Q: A phenylalanine on a helix of Kelch-like protein 17 isoform X2, from Neoptera, meets both a helix and a strand of a 71-residue minibinder.

The target sequence is: MFVHLNGQLCDVTLRCGMDTIHAHRVVLASTSPYFHAMFNDDMVEKGQTEIGFQDIDAMALRHLVDFSYTGEIMITEENVQVLLPASSLLQISSVREACCKFLMRQLHPSNCLGIRSFAGE

The starting binder is: NLQKELFELAREGFEFFSKPRVVEQPDNGNGVILRFADEEDVREFREMRDLIFRIIREAYRELAEEKARQQ

Co-folded model of the target and the binder:
């Protein structure tokens, strides 16, 4: 799903625990107001920039980065609890709202089957 | 300049990324997929990503050619 660049043209590195994610600033900024504000600074530098995250799950961050590239993300019982705070930090409202709706459906399981969000909000 | 062009594309992408989405339940999954509701928006999103990567690839190619010329 991710592009075929194999990280060669990446200009930012996201560090999360022992994991690193190589990405493109323009892609991250196109989906996340958090990254948009960060990279729109006059101090944008040549070369690679490292950004560390302490309080979010590494796989949740990877899923959100993939979402930035593909426009799609899968929300599951296994990832929703970590995906929600990560999406809130990165200000990715569509994912945060979908996570909240997914958790609400777990309180009413008969509503989970065949339900399709009409607005995607 | 190339960096300025990339940031304008990011801003246009950010505005595009607010388009309506749906949540779909896959046949064999216990989860849901969040995606663009309109297939035209899916197509346009992919075109915007392709354009961004074409610009990035060209910039890399130009840097590689410049280095080779200095040898």

How do they fit together?

A: That residue, target Phe67, lies against binder Phe17 and Leu34. The binder's second strand pairs with the target backbone at Ile73, while its two helices cover a surface including target Leu9, Val26, Ser30 and Tyr69. All structures and binding effects here are computed, not measured in a laboratory. Each design is compared with the template, the best design so far.

Q: What does Arg21Pro do in the binder's first strand?

A: Predicted affinity decreases sharply. Arg21 only grazes target Phe67, Gly71 and Ser94, yet with proline no reliable binding arrangement emerges. Proline restricts the backbone and lacks an amide hydrogen, so it may disrupt the strand.

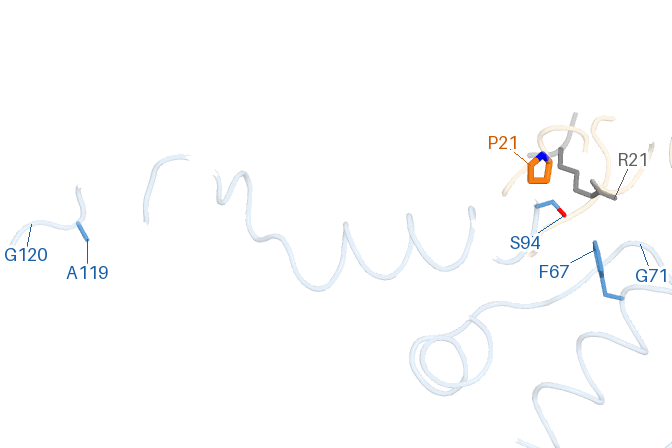
Arg21Pro, with the old side chain gray, the new one orange, and target residues including Phe67, Gly71 and Ser94 blue. Each close-up shows one of several predicted models, with close polar atoms joined by dashes; only those that persist from model to model count as bonds in the text.

Q: And Phe36Asn/Phe45Asp?

A: There is a large decrease in predicted affinity. Phe45, on the second helix, normally covers target Tyr69, Thr70 and Gly71, while loop residue Phe36 brushes Gly71. With both made polar, the binder cannot be placed with confidence. Lost hydrophobic packing is a plausible cause, though the substitutions cannot be separated.

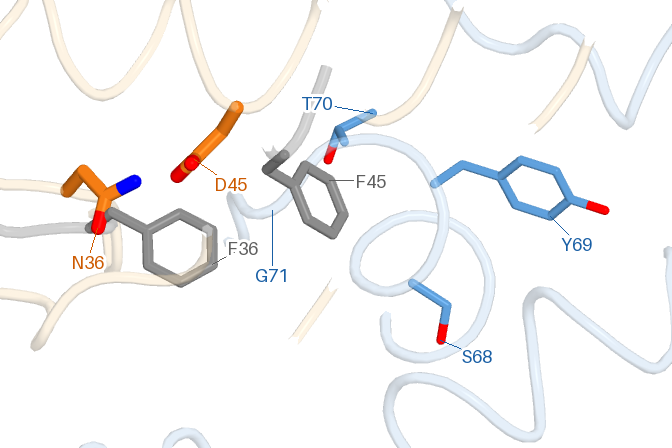
Phe36Asn/Phe45Asp beside target Ser68, Tyr69, Thr70 and Gly71.

Q: What about Phe14Val/Ile56Met, one in each helix?

A: Predicted affinity increases, and this becomes the template. Val14 keeps the contacts with target Ser30 and Pro33 and adds Thr31, while Met56, like isoleucine, rests on target Leu9 and His24. Binder Gln3 gains hydrogen bonds to the backbone of target Met43 and Val44, and binder Leu6 reaches Met43. The first helix may sit more snugly, but neither substitution can take sole credit.

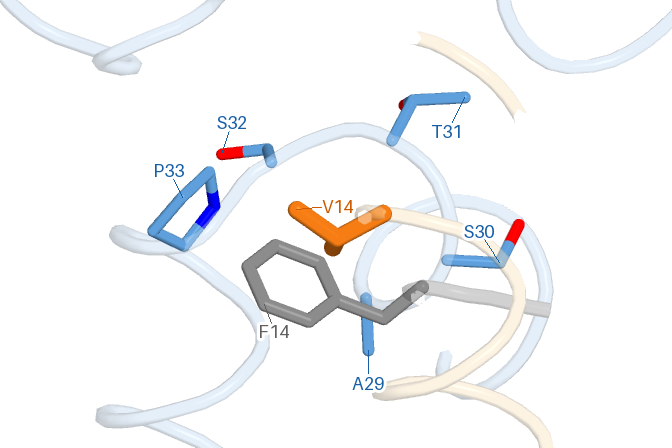
Phe14Val near target Ser30, Thr31 and Pro33.

Q: How does Gln3Leu fare, early in the first helix?

A: It decreases predicted affinity. Leucine still touches target Val44, but its side chain cannot hydrogen bond to the backbone there, and binder Leu6 loses target Met43. Glutamine's amide probably anchors this end of the helix.

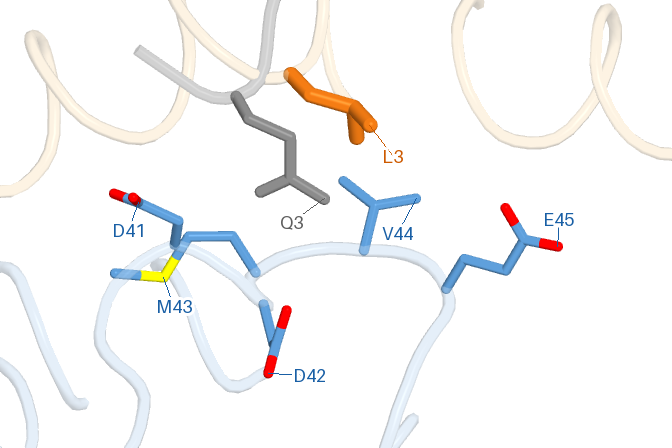
Gln3Leu beside target Met43 and Val44.

Q: What happens with Val22Leu in the first strand?

A: Predicted affinity increases, so Leu22 joins the template. Valine has no consistent partner, whereas leucine reaches target Ala98 and Lys101. Its extra length seems to close a gap between the strand and that target helix.

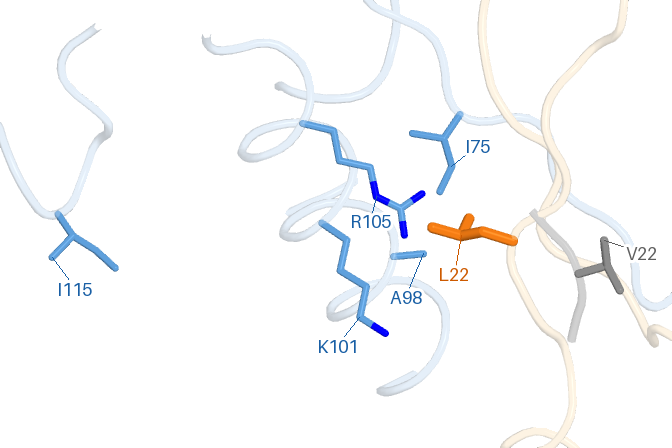
Val22Leu facing target Ala98, Lys101 and Arg105.

Q: And Ala10Val in the first helix?

A: This brings a decrease in predicted affinity. Alanine fits against target Ala29 and Ser30; valine touches Val26, Ala29, His36 and Met43, but binder Gln3 loses its hydrogen bonds. The branched side chain may lever the helix out of position despite its broader contact.

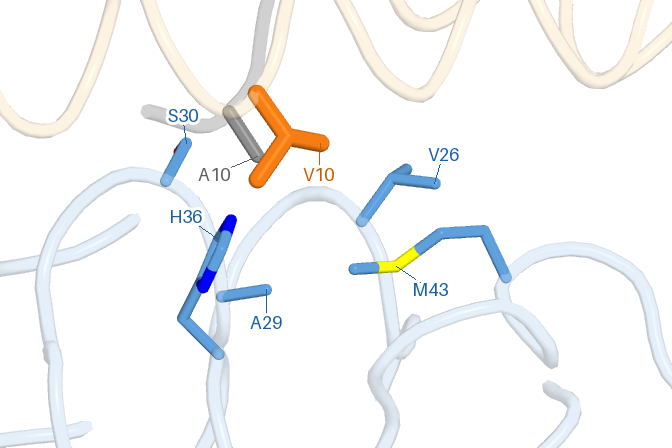
Ala10Val among target Val26, Ala29, Ser30, His36 and Met43.

Q: What comes of Gly31Glu/Leu34Tyr/Arg46Tyr?

A: Predicted affinity decreases. Tyr34 keeps the backbone bond to target Ile73 but gives up leucine's packing with Phe67, Ser94 and Val95, reaching Ile75 and Phe102 instead. Loop residue Glu31 meets target Met74 and Thr76, and helical Tyr46 skims target Thr70. Tyrosine may be too bulky for leucine's pocket, though the other substitutions could contribute.

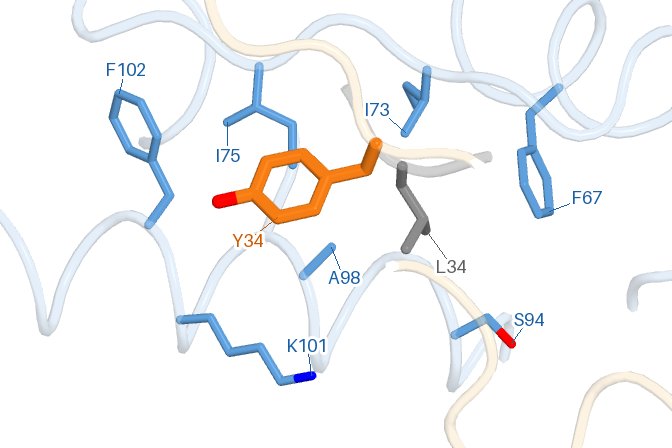
Leu34Tyr among target Phe67, Ile73, Ile75, Ala98 and Phe102.

Q: How about Gly31Gln/Phe45Leu/Tyr60Gly?

A: Predicted affinity decreases greatly. In the second helix, Gly60 forfeits tyrosine's hydrogen bonds to target Asp11 and the Glu45 backbone, along with its packing. Leu45 holds target Thr70 but loses Tyr69 and Gly71. Thinning both patches probably outweighs Gln31 settling against target Thr76.

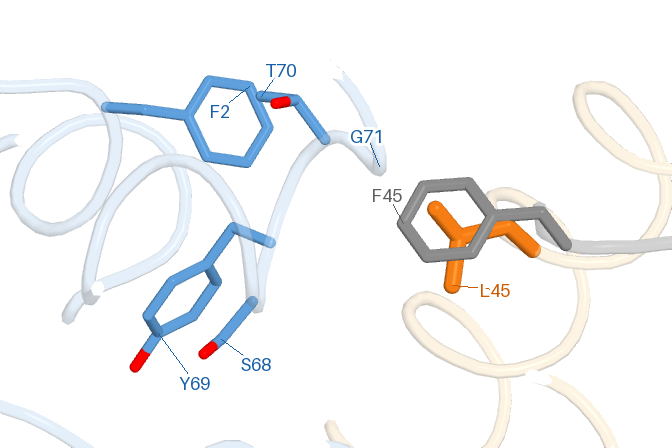
Phe45Leu next to target Tyr69, Thr70 and Gly71.

Q: What does Leu63Ile do, further along that helix?

A: Predicted affinity is essentially unchanged, and the template stays. The side chain trades target Lys46 for Val44, apparently an even exchange at the rim of the interface.

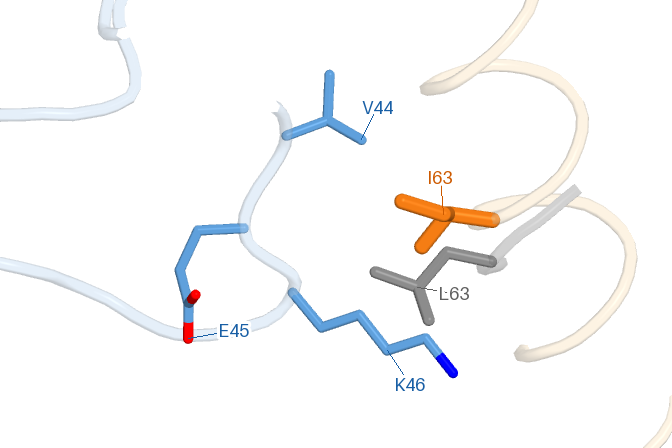
Leu63Ile near target Val44, Glu45 and Lys46.

Q: And Phe17Tyr/Leu22Gly/Gly31Phe?

A: A steep decrease in predicted affinity follows. Gly22 loses target Ala98 and Lys101. Tyr17, in the first helix, keeps target Thr31 and Phe67 and gains Ser30, but loses Ser68, Gly71 and a hydrogen bond to Ser94. Phe31 adds packing with target Met74 and Thr76. Removing the useful leucine likely contributes, and glycine may also loosen the strand.

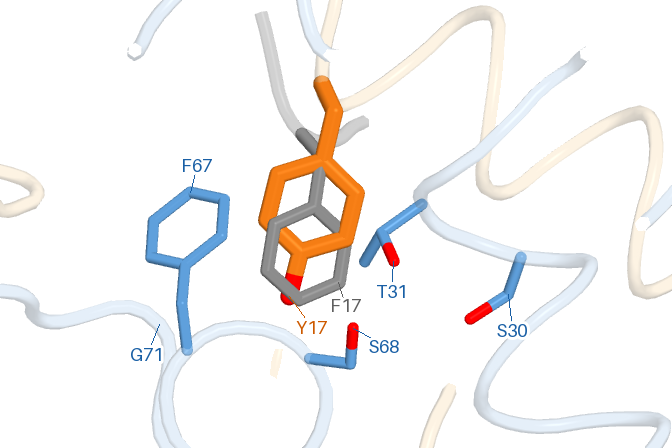
Phe17Tyr among target Ser30, Thr31, Phe67, Ser68 and Gly71.

Q: What about Phe45Tyr alone?

A: Predicted affinity decreases. Tyrosine hydrogen bonds to the backbone of target Ser68 and Tyr69 and still lies against Tyr69, but it leaves Thr70 and Gly71. The new bonds apparently do not repay the lost packing and the cost of burying a hydroxyl.

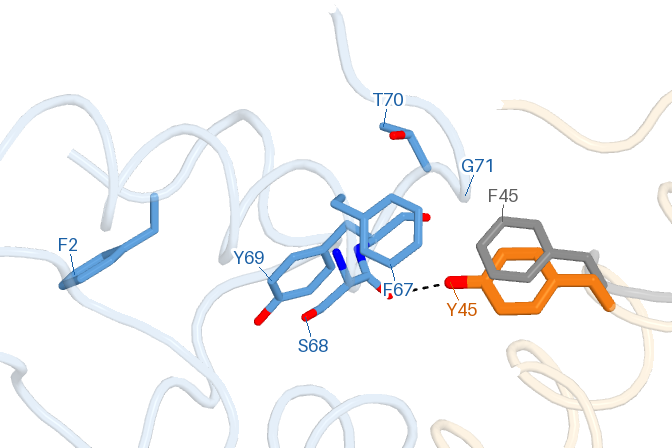
Phe45Tyr beside target Ser68, Tyr69, Thr70 and Gly71.

Q: How does Phe7Trp in the first helix compare?

A: Predicted affinity holds about level, so Phe7 stays. Tryptophan preserves the contacts with target His36 and Asn40, adding Met43 and a hydrogen bond to the Asn40 backbone. The contacts do not explain why no benefit follows.

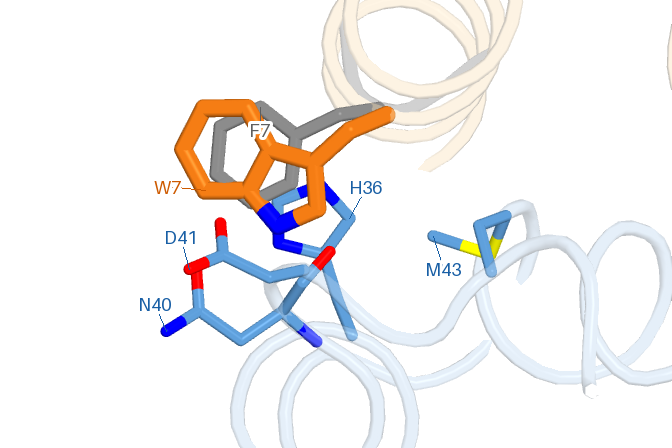
Phe7Trp near target His36, Asn40 and Met43.

Q: And Pro20Val, in the loop before the first strand?

A: It increases predicted affinity and enters the template. Proline only brushes target Phe67, while valine packs against it. Better hydrophobic cover of the ring, or a freer loop, may outweigh the loss of binder Phe17's backbone hydrogen bond to target Ser94.

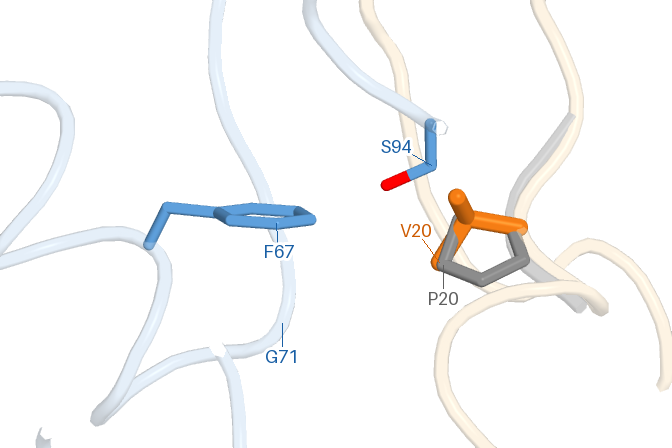
Pro20Val beside target Phe67, Gly71 and Ser94.

Q: What does Glu24Pro do in the loop after that strand?

A: There is no appreciable change in predicted affinity, and Glu24 is kept. Its salt bridge to target Arg105 disappears with proline, suggesting that this charge pair contributes little, as is common where water competes.

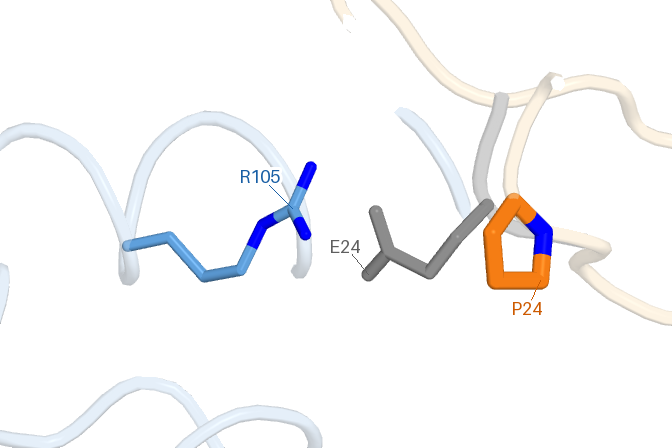
Glu24Pro opposite target Arg105.

Q: What about Phe53Leu/Tyr60Leu in the second helix?

A: Predicted affinity stays about the same, leaving the template as it is. Phe53 contacts target Phe2, His24 and Val27, whereas Leu53 scarcely reaches Val27. Leu60 loses tyrosine's hydrogen bonds but lies against target Leu9 and Val44. Neither ring seems essential, perhaps because leucine preserves enough hydrophobic contact.

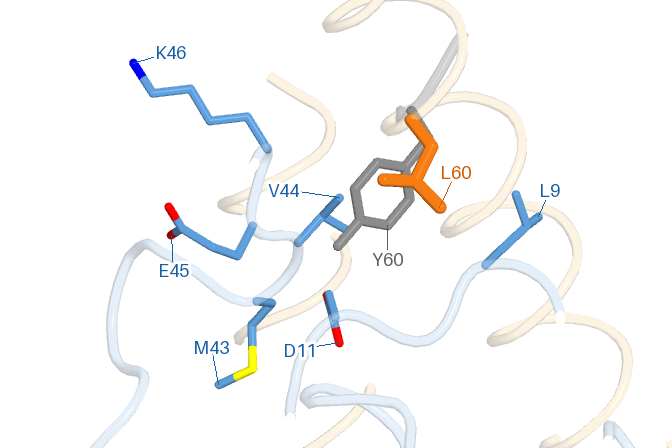
Tyr60Leu among target Leu9, Asp11, Val44 and Glu45.

Q: And Leu22Asp/Asp50Glu?

A: This leaves predicted affinity roughly unchanged and is not carried forward. Asp22 loses target Ala98 but keeps Lys101 and forms a salt bridge with it, which may compensate. Binder position 50, in the second helix, has no stable target contact with either residue.

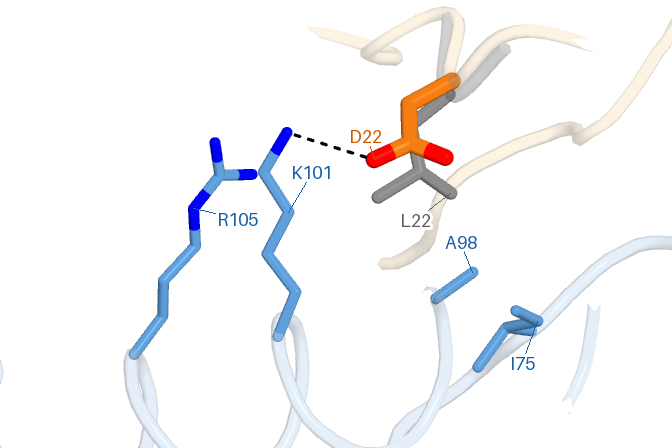
Leu22Asp facing target Ala98 and Lys101.

Q: What happens with Ala10Glu/Glu24Gln/Arg49Tyr?

A: Predicted affinity decreases, and the binder shifts on the target. Glu10 trades target Ser30 for Val26, and Gln24 swaps the salt bridge for contact with target Ala98. In the second helix, Tyr49 loses arginine's hydrogen bond to target Ser30, keeps the one to the Ser68 backbone and meets Val27 and Tyr69. Binder Gln3 loses its hydrogen bonds, as with Ala10Val, so crowding at position 10 is one possible cause.

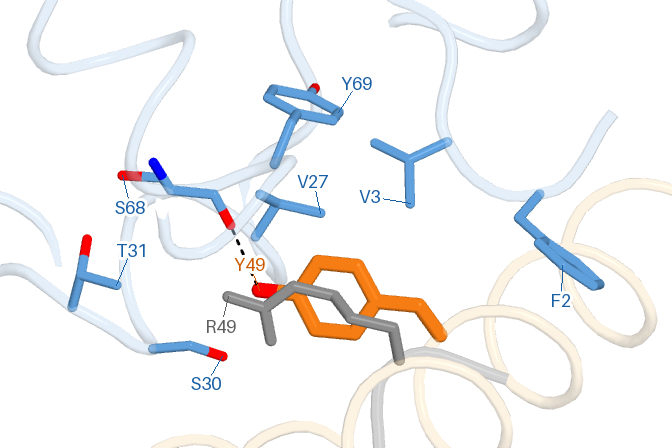
Arg49Tyr among target Val27, Ser30, Ser68 and Tyr69.

Q: How does Phe7Leu/Phe45Pro fare?

A: Predicted affinity decreases drastically. In the template, Phe7 rests on target His36 and Asn40, and Phe45 on target Tyr69 through Gly71; the new design has no trustworthy placement. Proline may distort the second helix as well as removing a ring, though Leu7 could share the blame.

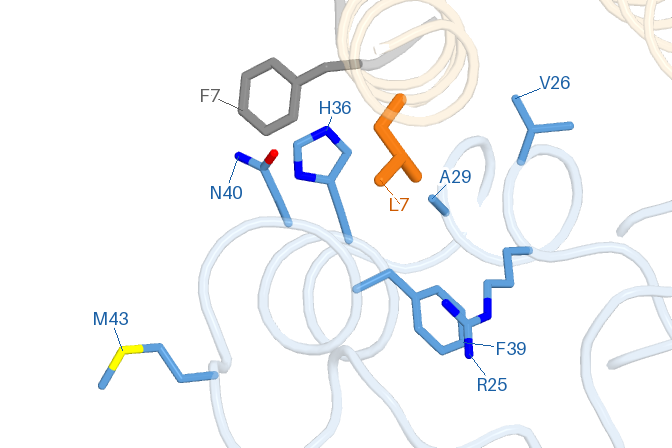
Phe7Leu near target His36, Phe39, Asn40 and Met43.

Q: And Phe17Met/Val32Pro/Arg49Leu?

A: Predicted affinity increases, making this the template. Met17 keeps target Thr31 and Phe67 while releasing Ser30 and Gly71. Pro32, in a loop, retains valine's backbone bond to target Ile75 and its contact with Phe102. Leu49 exchanges arginine's hydrogen bonds for packing against target Tyr69, and binder Arg35 gains a salt bridge to target Glu72. A stiffer loop or less buried charge might help, but no substitution is isolated.

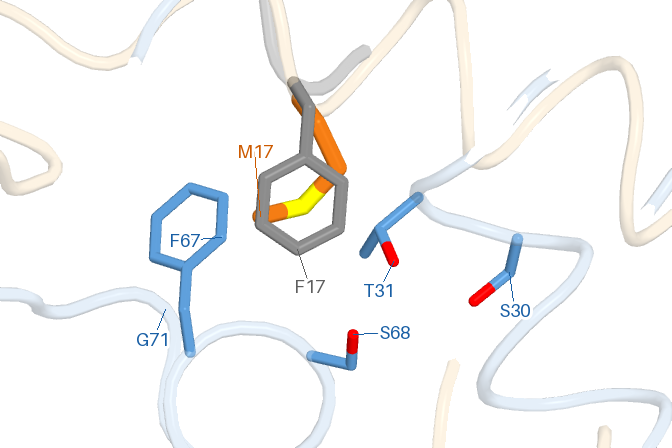
Phe17Met among target Ser30, Thr31, Phe67 and Gly71.

Q: Which design is best overall?

A: The one combining Phe14Val/Phe17Met/Pro20Val/Val22Leu/Val32Pro/Arg49Leu/Ile56Met. Its predicted affinity is far above that of the starting binder, and its interface is modelled with confidence.

Its sequence is: NLQKELFELAREGVEFMSKVRLVEQPDNGNGPILRFADEEDVREFREMLDLIFRIMREAYRELAEEKARQQ

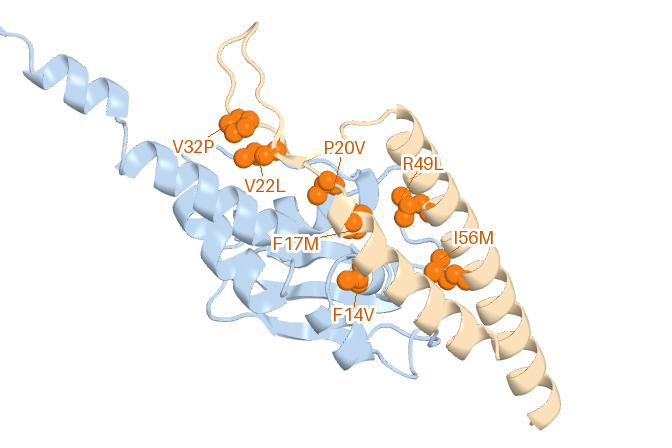
The whole final complex, with the target pale blue, the binder pale orange and side chains that differ from the start as orange spheres.

Q: So what does this target want from a binder?

A: The predictions favor well-sized hydrophobic side chains around target Phe67 and Ala98, supplied by binder Met17, Val20, Leu22 and Leu34, with the clearest evidence for Val20 and Leu22. They favor phenylalanine at binder position 45, covering target Tyr69 through Gly71. The first helix does best with a hydrogen-bonding Gln3 and a small Ala10, while the backbone at binder positions 32 and 34 pairs with target Ile75 and Ile73. Binder Val14, Met17, Pro32, Leu49 and Met56 are supported only in combination, and positions 7, 24, 53, 60 and 63 tolerate some variation, as does 22 when it can pair with target Lys101.

The predictions disfavor extra bulk at binder position 10, loss of the amide at 3, replacement of Phe45 and proline in the strand at 21. Less certainly, they warn against tyrosine at 34 and glycine at 22 or 60. Added contacts alone do not ensure higher predicted affinity, especially when they displace these anchors.